The target is a BrnT family toxin from Alphaproteobacteria, possibly one domain of the full protein. BrnT toxins are ribonucleases, normally restrained by a partner antitoxin. The binder is an antibody Fv made of a heavy chain (VH) and a light chain (VL).

Every structure here is a computed model of target and binder together, and every binding outcome is a prediction drawn from such models, not a measurement.

Target sequence: MAFGDRIFEDDDHLLIPSIREVDGEERFKVVGIVEEKLFTGVFVWRGDLPRFISVRRSNKGEERTYRTAG

Starting design, VH then VL: VH: EVQLVQSGAEVKKPGASVKVSCKASGYNIANYFTYWVRQAPGQGLEWIGEIIHSLRYINFNEKFKSRATLTVDTSTSTAYLELSSLRSEDTAVYYCARRFGGTYWGQGTLVTVSS VL: DIQMTQSPSSLSASVGDRVTITCKASQNIYSALAWFQQKPGKAPKGLIYSASNLQSGVPSRFSGSGSGTDFTLTISSLQPEDFATYYCQQSEYRPFTFGQGTKVEIK

In silico complex, binder last:
Amino acid sequence: MAFGDRIFEDDDHLLIPSIREVDGEERFKVVGIVEEKLFTGVFVWRGDLPRFISVRRSNKGEERTYRTAG
Amino acid sequence: EVQLVQSGAEVKKPGASVKVSCKASGYNIANYFTYWVRQAPGQGLEWIGEIIHSLRYINFNEKFKSRATLTVDTSTSTAYLELSSLRSEDTAVYYCARRFGGTYWGQGTLVTVSS
Amino acid sequence: DIQMTQSPSSLSASVGDRVTITCKASQNIYSALAWFQQKPGKAPKGLIYSASNLQSGVPSRFSGSGSGTDFTLTISSLQPEDFATYYCQQSEYRPFTFGQGTKVEIK
Repeated sequence: MAFGDRIFEDDDHLLIPSIREVDGEERFKVVGIVEEKLFTGVFVWRGDLPRFISVRRSNKGEERTYRTAG
Repeated sequence: EVQLVQSGAEVKKPGASVKVSCKASGYNIANYFTYWVRQAPGQGLEWIGEIIHSLRYINFNEKFKSRATLTVDTSTSTAYLELSSLRSEDTAVYYCARRFGGTYWGQGTLVTVSS
Repeated sequence: DIQMTQSPSSLSASVGDRVTITCKASQNIYSALAWFQQKPGKAPKGLIYSASNLQSGVPSRFSGSGSGTDFTLTISSLQPEDFATYYCQQSEYRPFTFGQGTKVEIK
């Protein structure tokens, strides 16, 4: 299982729309907890599965959004 | 636990519209795929479309695109399928489903279209 | 649209039998394949996603394999509650099409 897929395993994961397209593909973010730390995955949809472009620790803005969502 | 509870059976005349509801519990409906699928009597399964509300991400099977509308009301945790210009061949059980890896299904809503 | 063809259309088996159902895609769908179980009058139930991942709460006697165009659902030791119709569905290319179903009946 790719590390990015583990972000989606957070039952409280947050999906964030992107205002940027790259090469005609709309990009999205998923924010969620993996191993007690908050991660952000940047991905595109391939069918109904995410294809991750990058996975990193969440920044302060993303963390704030995650904690106030819900 | 994940649960999807759909509205009750409907009987419609040709040319009418139907709006099927799908109330979700146990998860945030806005951050998961909601699929809509139908099954005509004695037939297989047919994918209608999908929505992820938080992403404003909606796709349709082209067969339904001109007649189908998908929405989500986050305040009531409810997804809706509206299908217009009904025909007799639209008689089916309509299912909602939560899709992310695995799939969790609603109980189905029978829509009967008859004159 | 991607055509999904299941084999066989139906089969008869006894409790304890190993049952194998195949699903063939008309083009490469990588591993974007799910398996569902449906009993008469009931909604489908998810079994396998991404070709080989067992959905939570599904008994370990169910397994999936394959990639590309050829996929297999296996029930290692058929139980009385496994008599049902089984469907595959691809989710690589929209519209996400289903196989025609395989009915598993008691012998």

Residues are numbered sequentially along each chain. The starting design sits over a mixed surface of the target: a greasy patch (Phe8, Leu14, Leu15, Ile16, Pro17, Phe28, Trp45) beside a charged, polar edge (Asp11, His13, Arg46, Gly47, Asp48). VH covers most of the greasy patch. Leu55 reaches Leu15, Ile16, Pro17, Phe28 and Trp45; Ile52, Tyr57, Phe33 and Phe100 also meet Trp45. At Asp48, VH Arg99 forms a salt bridge, while VH Tyr35 and VL Ser91 form hydrogen bonds. VL adds Tyr30 and Glu92 at Arg46, Arg94 at Gly47, and Phe96 against Gly47 and Asp48. This design is the first running best.

## Trial 1: VL p.Tyr30Trp

The substitution is in CDR-L1. Once the p.Tyr30Trp variant is adopted, the binder is predicted to bind the target about as before, and the running best is kept. Tyr30 lies against target Arg46; Trp30 holds no lasting contact with the target. Losing that contact at so little predicted cost suggests that it contributes little.

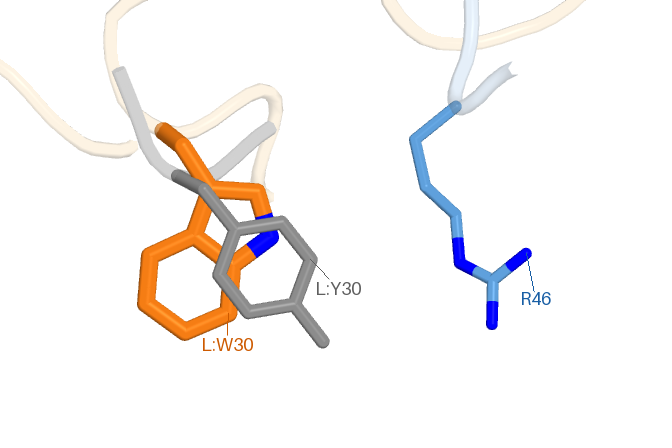
Close-up of VL p.Tyr30Trp near target Arg46, with the old side chain in gray, the new one in orange and the target residue in blue. Throughout, dashed lines are the polar contacts of just the one model drawn; the description keeps to bonds found in a majority of the models.

## Trial 2: VH p.Ser54Ile

The substitution is in CDR-H2. The p.Ser54Ile form of the binder is predicted to grip the target far less tightly, so the running best stands. Ser54 only grazes Leu15 and Pro17. With Ile54 the model finds no dependable placement on the target, so no new contacts can be read. Isoleucine is bulkier and cannot hydrogen-bond through its side chain, and either change may matter.

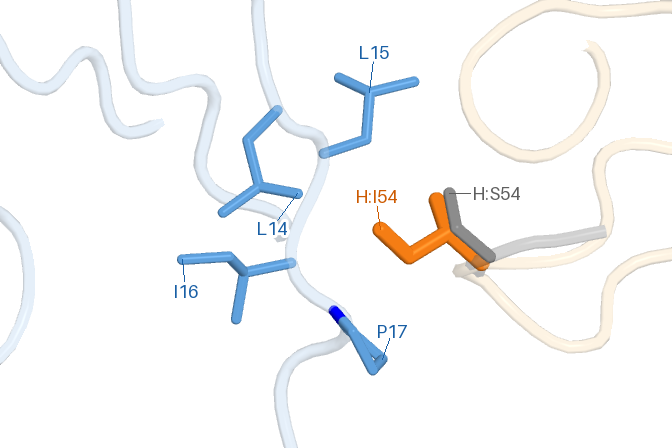
Close-up of VH p.Ser54Ile, the variant laid onto the earlier design's pose, with target Leu14, Leu15, Ile16 and Pro17.

## Trial 3: VH p.Ser54Thr

The same serine is now replaced by threonine. Judged against the running best, the p.Ser54Thr variant's predicted hold on the target is far looser, and the design is not carried forward. Again the light touch on Leu15 and Pro17 gives way to an unsettled pose. Threonine keeps the hydroxyl but adds a methyl group, so added bulk is the likelier problem at this position.

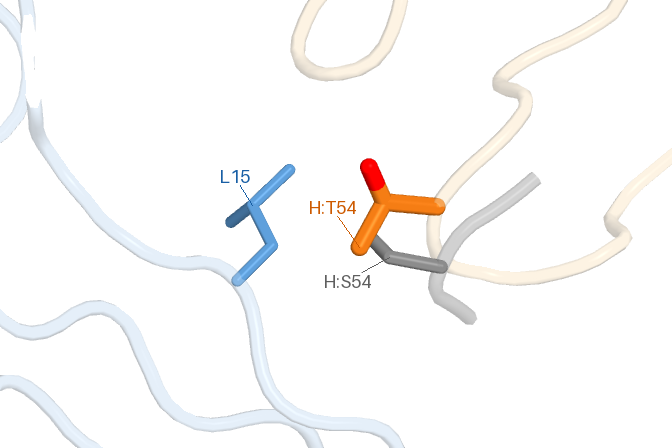
Close-up of VH p.Ser54Thr with target Leu15.

## Trial 4: VH p.Asn31Asp

The substitution is in CDR-H1. With p.Asn31Asp, the binder is predicted to bind the target far less tightly; the running best is unchanged. The backbone of Asn31 hydrogen-bonds to His13, and its side chain hydrogen-bonds to the backbone of Leu15 while resting on Leu14 and Leu15. No reliable pose emerges for Asp31. A negative charge in place of a neutral amide probably suits these greasy neighbors poorly.

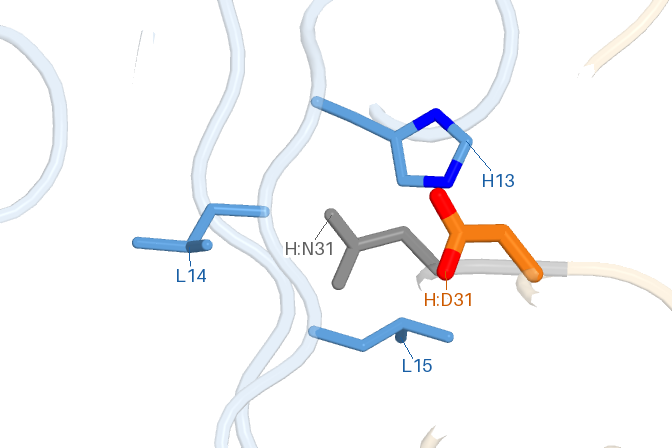
Close-up of VH p.Asn31Asp with target His13, Leu14 and Leu15.

## Trial 5: VH p.Phe100Asp

The substitution is in CDR-H3. For predicted binding to the target, p.Phe100Asp is severely harmful, and the running best remains in place. Phe100 lies against Phe8 and Trp45, two aromatic residues. Asp100 leaves the complex without a trustworthy arrangement. The likely reason is that a small charged side chain cannot replace greasy contact there.

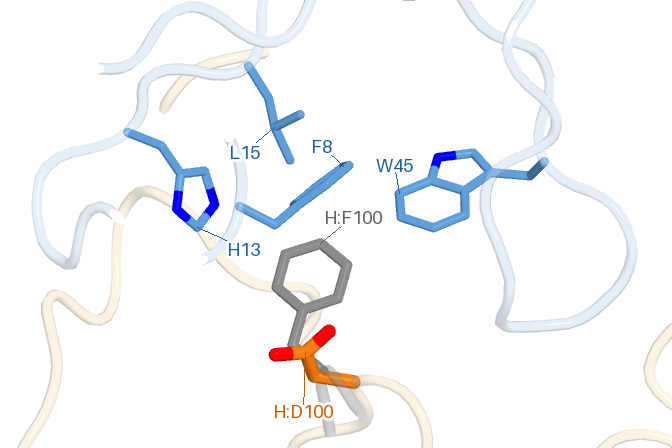
Close-up of VH p.Phe100Asp with target Phe8, His13, Leu15 and Trp45.

## Trial 6: VH p.Leu55Phe

The substitution is in CDR-H2. Think of p.Leu55Phe as a large predicted downgrade to binding; Leu55 stays. Leucine touches five greasy target residues: Leu15, Ile16, Pro17, Phe28 and Trp45. Phenylalanine is greasy too, yet its model does not settle on the site. Its larger, flat ring may fit less well where leucine already fills the space.

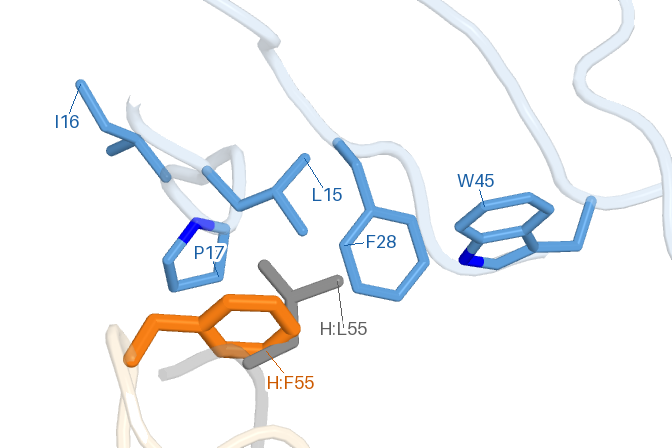
Close-up of VH p.Leu55Phe with target Leu15, Ile16, Pro17, Phe28 and Trp45.

## Trial 7: VH p.Tyr35Met

The substitution is in CDR-H1. Once the p.Tyr35Met variant is adopted, the binder is predicted to bind the target far more loosely, so the running best is retained. Tyr35 hydrogen-bonds to the side chain of Asp48. Methionine has no hydroxyl to keep that bond, which plausibly explains the loss, although the variant's pose is too uncertain to show what replaces it.

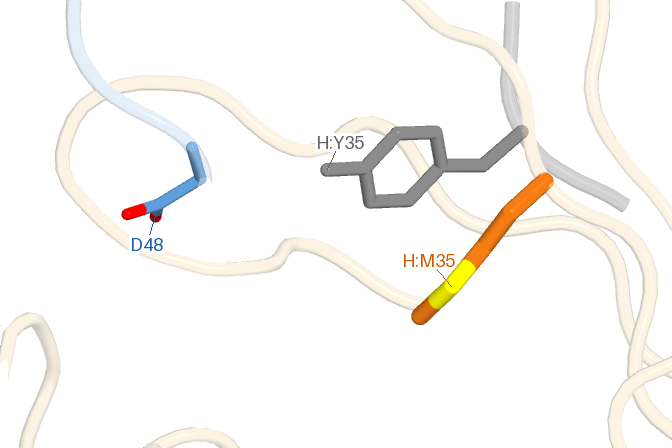
Close-up of VH p.Tyr35Met with target Asp48.

## Trial 8: VH p.Phe33Leu

The substitution is in CDR-H1. The p.Phe33Leu form of the binder is predicted to grip the target far less tightly, and it is set aside. Phe33 rests on Trp45 and Asp48. Leu33 yields no firm model of the complex. Leucine is smaller and lacks an aromatic ring, so it probably covers Trp45 less well, while offering Asp48 nothing polar.

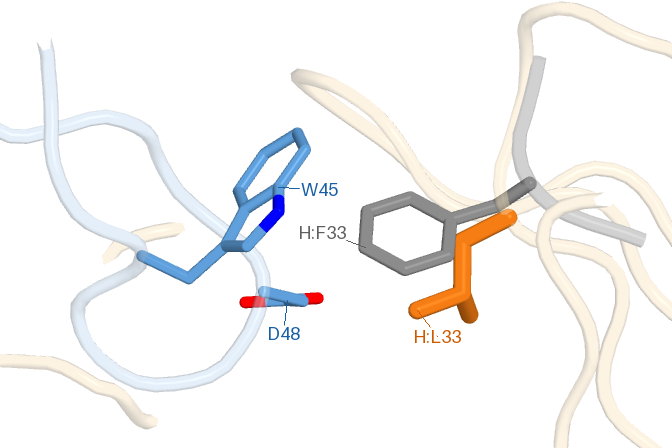
Close-up of VH p.Phe33Leu with target Trp45 and Asp48.

## Trial 9: VL p.Arg94Asn

The substitution is in CDR-L3. Judged against the running best, the p.Arg94Asn variant's predicted hold on the target is far looser; Arg94 is kept. The arginine side chain hydrogen-bonds to the backbone of Gly47. Asparagine can also hydrogen-bond, but it is much shorter and may not reach. Its placement is left unresolved.

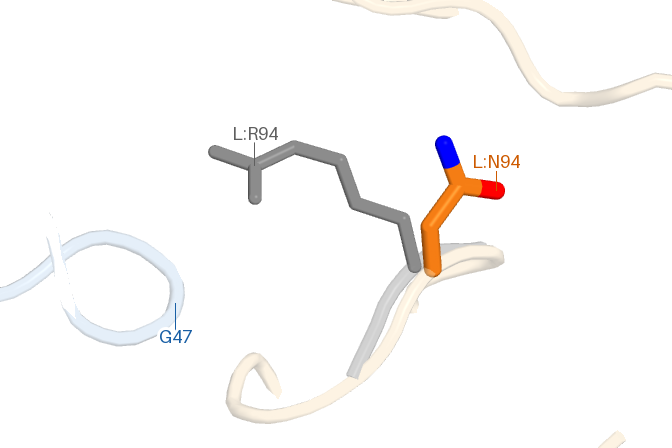
Close-up of VL p.Arg94Asn, the variant laid onto the earlier design's pose, with target Gly47.

## Trial 10: VH p.Leu55Gly

This trial returns to CDR-H2 position 55. With p.Leu55Gly, the binder is predicted to bind the target far less tightly, and the running best does not change. Glycine has no side chain to occupy the space between Leu15, Ile16, Pro17, Phe28 and Trp45. Losing that greasy contact is the probable cause, and the model no longer docks the binder with any assurance.

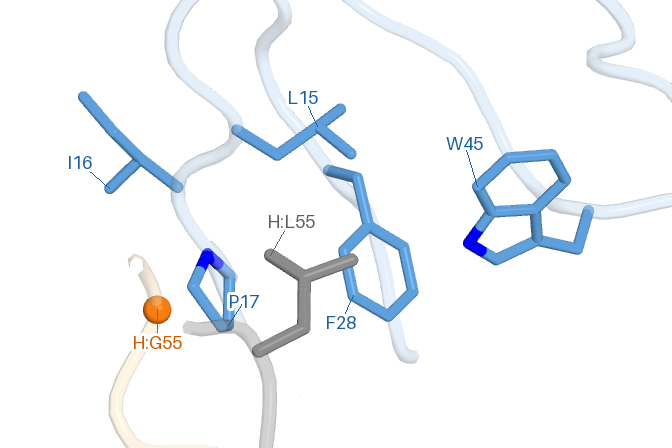
Close-up of VH p.Leu55Gly with target Leu15, Ile16, Pro17, Phe28 and Trp45.

## Trial 11: VH p.Ile52Ser

The substitution is in CDR-H2. For predicted binding to the target, p.Ile52Ser is severely harmful, so Ile52 remains. Isoleucine lies against Leu15 and Trp45. Serine is smaller and polar, a likely mismatch for greasy partners, and the variant's pose cannot be relied on.

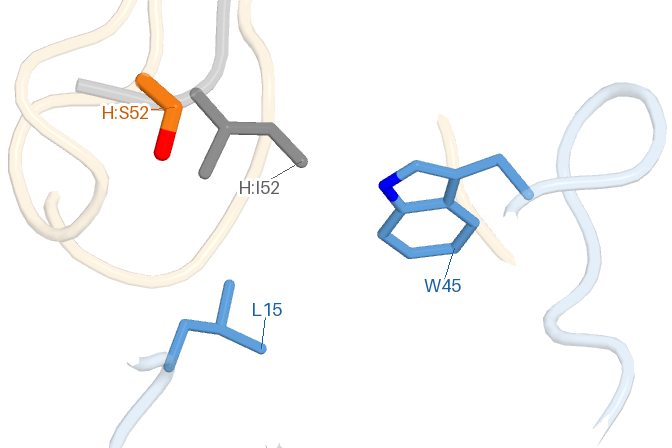
Close-up of VH p.Ile52Ser with target Leu15 and Trp45.

## Trial 12: VH p.Phe33Arg

This trial revisits CDR-H1 position 33. Think of p.Phe33Arg as a clear predicted upgrade to binding; it becomes the new running best. Arg33 keeps the contacts of Phe33 with Trp45 and Asp48, and its side chain adds a hydrogen bond to the backbone of Asp48. Nearby, Asn31 loses its contact with Leu15. A long, positively charged side chain plausibly suits a place beside both an aromatic ring and an acid.

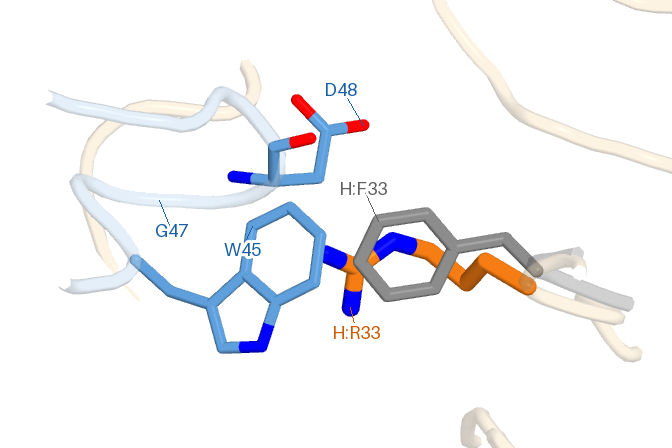
Close-up of VH p.Phe33Arg with target Trp45, Gly47 and Asp48.

## Trial 13: VH p.Leu55Tyr

Position 55 is tested with Arg33 now present. Once the p.Leu55Tyr variant is adopted, the binder is predicted to bind the target more loosely, and Leu55 is retained. Tyr55 keeps all five greasy contacts, adds Phe43 and hydrogen-bonds to the backbone of Lys29. Meanwhile, the side chains of Asn31 and Ser54 both lose hydrogen bonds to the backbone of Leu15. Those losses may outweigh the gains.

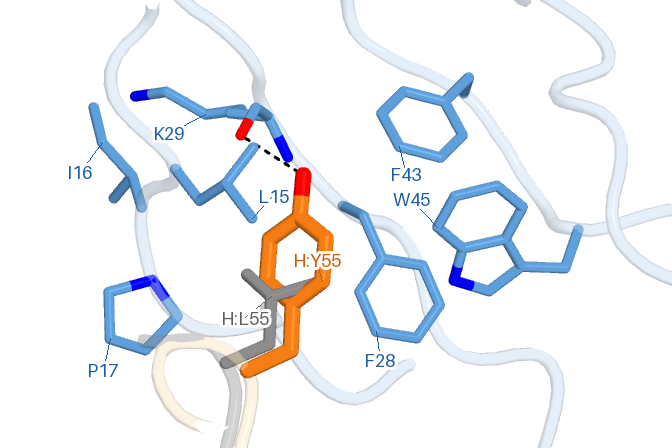
Close-up of VH p.Leu55Tyr with target Leu15, Ile16, Pro17, Phe28, Lys29, Phe43 and Trp45.

## Trial 14: VH p.Leu55Phe

The substitution from Trial 6 is repeated alongside Arg33. The p.Leu55Phe form of the binder is predicted to grip the target far less tightly, so Leu55 stays again. This time a pose is resolved: Phe55 keeps the five contacts of leucine and adds Phe43. However, Tyr32 loses its hydrogen bond to the backbone of Asp11, and Ser54 loses its bond to the backbone of Leu15. The bulkier ring may disturb these neighbors.

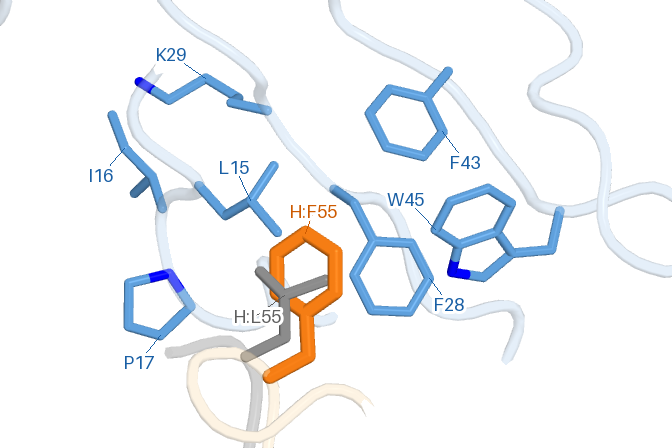
Close-up of VH p.Leu55Phe with target Leu15, Ile16, Pro17, Phe28, Lys29, Phe43 and Trp45.

## Trial 15: VH p.Phe100Leu

CDR-H3 position 100 is tested again, with Arg33 in place. Judged against the running best, the p.Phe100Leu variant's predicted hold on the target is firmer, and it becomes the new running best. In this context Phe100 touches Phe8, His13 and Leu15, while Leu100 keeps only Phe8. The contacts therefore do not explain the gain. They show only that a smaller greasy side chain is tolerated here.

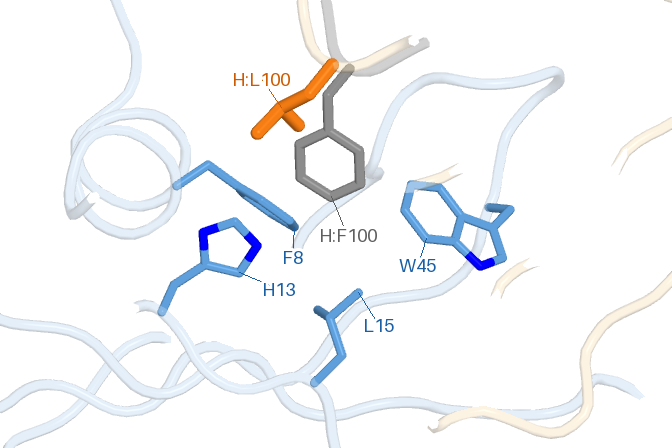
Close-up of VH p.Phe100Leu with target Phe8, His13, Leu15 and Trp45.

## Trial 16: VH p.Leu55Tyr

Tyrosine at position 55 is now tested with both Arg33 and Leu100. With p.Leu55Tyr, the binder is predicted to bind the target far less tightly; the running best is kept. Tyr55 again reaches Phe43 and hydrogen-bonds to the backbone of Lys29. But Arg33 loses its hydrogen bond to the backbone of Asp48, and Ser54 loses its bond to the backbone of Leu15. As before, the larger side chain appears to gain contacts at its neighbors' expense.

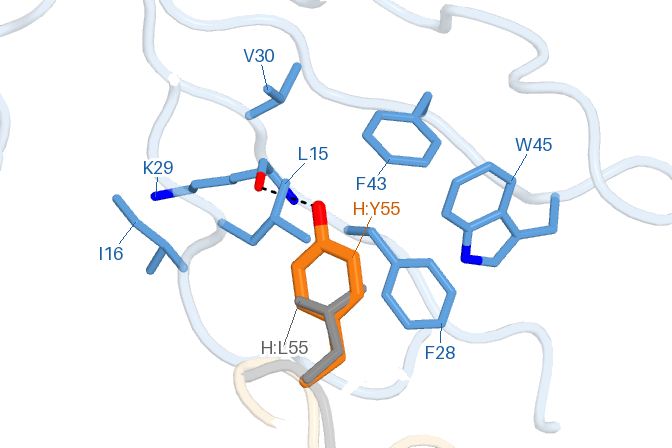
Close-up of VH p.Leu55Tyr with target Leu15, Ile16, Phe28, Lys29, Val30, Phe43 and Trp45.

## Trial 17: VL p.Arg94Tyr

The last substitution is in CDR-L3. For predicted binding to the target, p.Arg94Tyr is severely harmful, and Arg94 remains. Its side chain hydrogen-bonds to the backbone of Gly47. Tyrosine is also polar but lacks arginine's positive charge and flexible length, which may be why no secure pose is found.

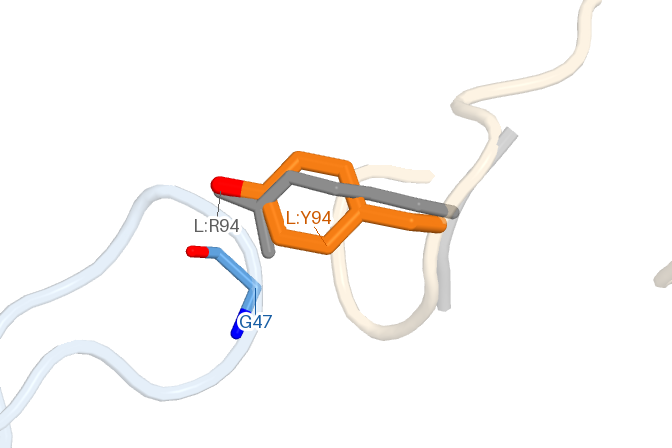
Close-up of VL p.Arg94Tyr, the variant laid onto the earlier design's pose, with target Gly47.

## The final design

The overall best is the Trial 15 design, which carries p.Phe33Arg + p.Phe100Leu in VH and leaves VL unchanged. It is predicted to bind far better than the starting design, with a confidently modeled interface.

Final design, VH then VL: VH: EVQLVQSGAEVKKPGASVKVSCKASGYNIANYRTYWVRQAPGQGLEWIGEIIHSLRYINFNEKFKSRATLTVDTSTSTAYLELSSLRSEDTAVYYCARRLGGTYWGQGTLVTVSS VL: DIQMTQSPSSLSASVGDRVTITCKASQNIYSALAWFQQKPGKAPKGLIYSASNLQSGVPSRFSGSGSGTDFTLTISSLQPEDFATYYCQQSEYRPFTFGQGTKVEIK

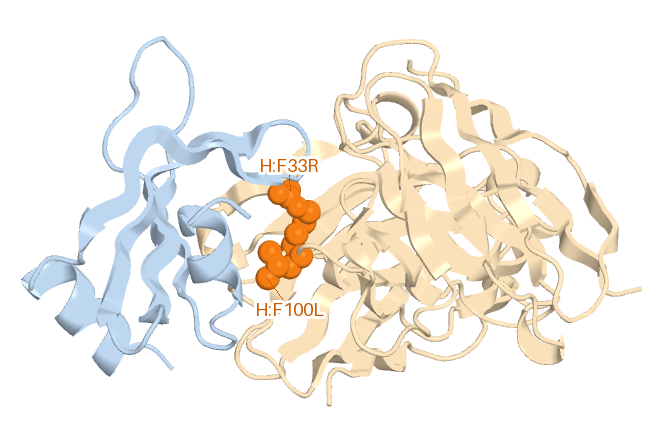
The whole final complex, with the target in pale blue, the binder in pale orange and the side chains that differ from the start as orange spheres.

## What this target wants from a binder

The predictions favor a binder that covers the greasy patch with well-fitted side chains and meets Asp48 with polar or positively charged ones.

At VH position 55, leucine is favored over the Leu15 to Pro17 stretch, Phe28 and Trp45. Glycine leaves the patch empty, while phenylalanine and tyrosine do worse even when they touch more of the target. More contact is not automatically better. Ile52 beside Trp45 also appears to need to stay greasy, though only serine is tested there. At position 100, near Phe8, leucine is preferred to phenylalanine for reasons the contacts leave open, and aspartate is best avoided.

Around Asp48, arginine at VH position 33 is favored over phenylalanine and leucine. Tyr35 is worth keeping for its hydrogen bond, and Arg99 for its salt bridge, though Arg99 is never varied. VL Arg94 is preferred to asparagine or tyrosine at Gly47.

At the edge of the patch, VH Asn31 should stay neutral and polar, and Ser54 small: both hydrogen-bond to the backbone of Leu15 in the final model. VL position 30 looks more permissive, since tyrosine and tryptophan are predicted to perform about equally.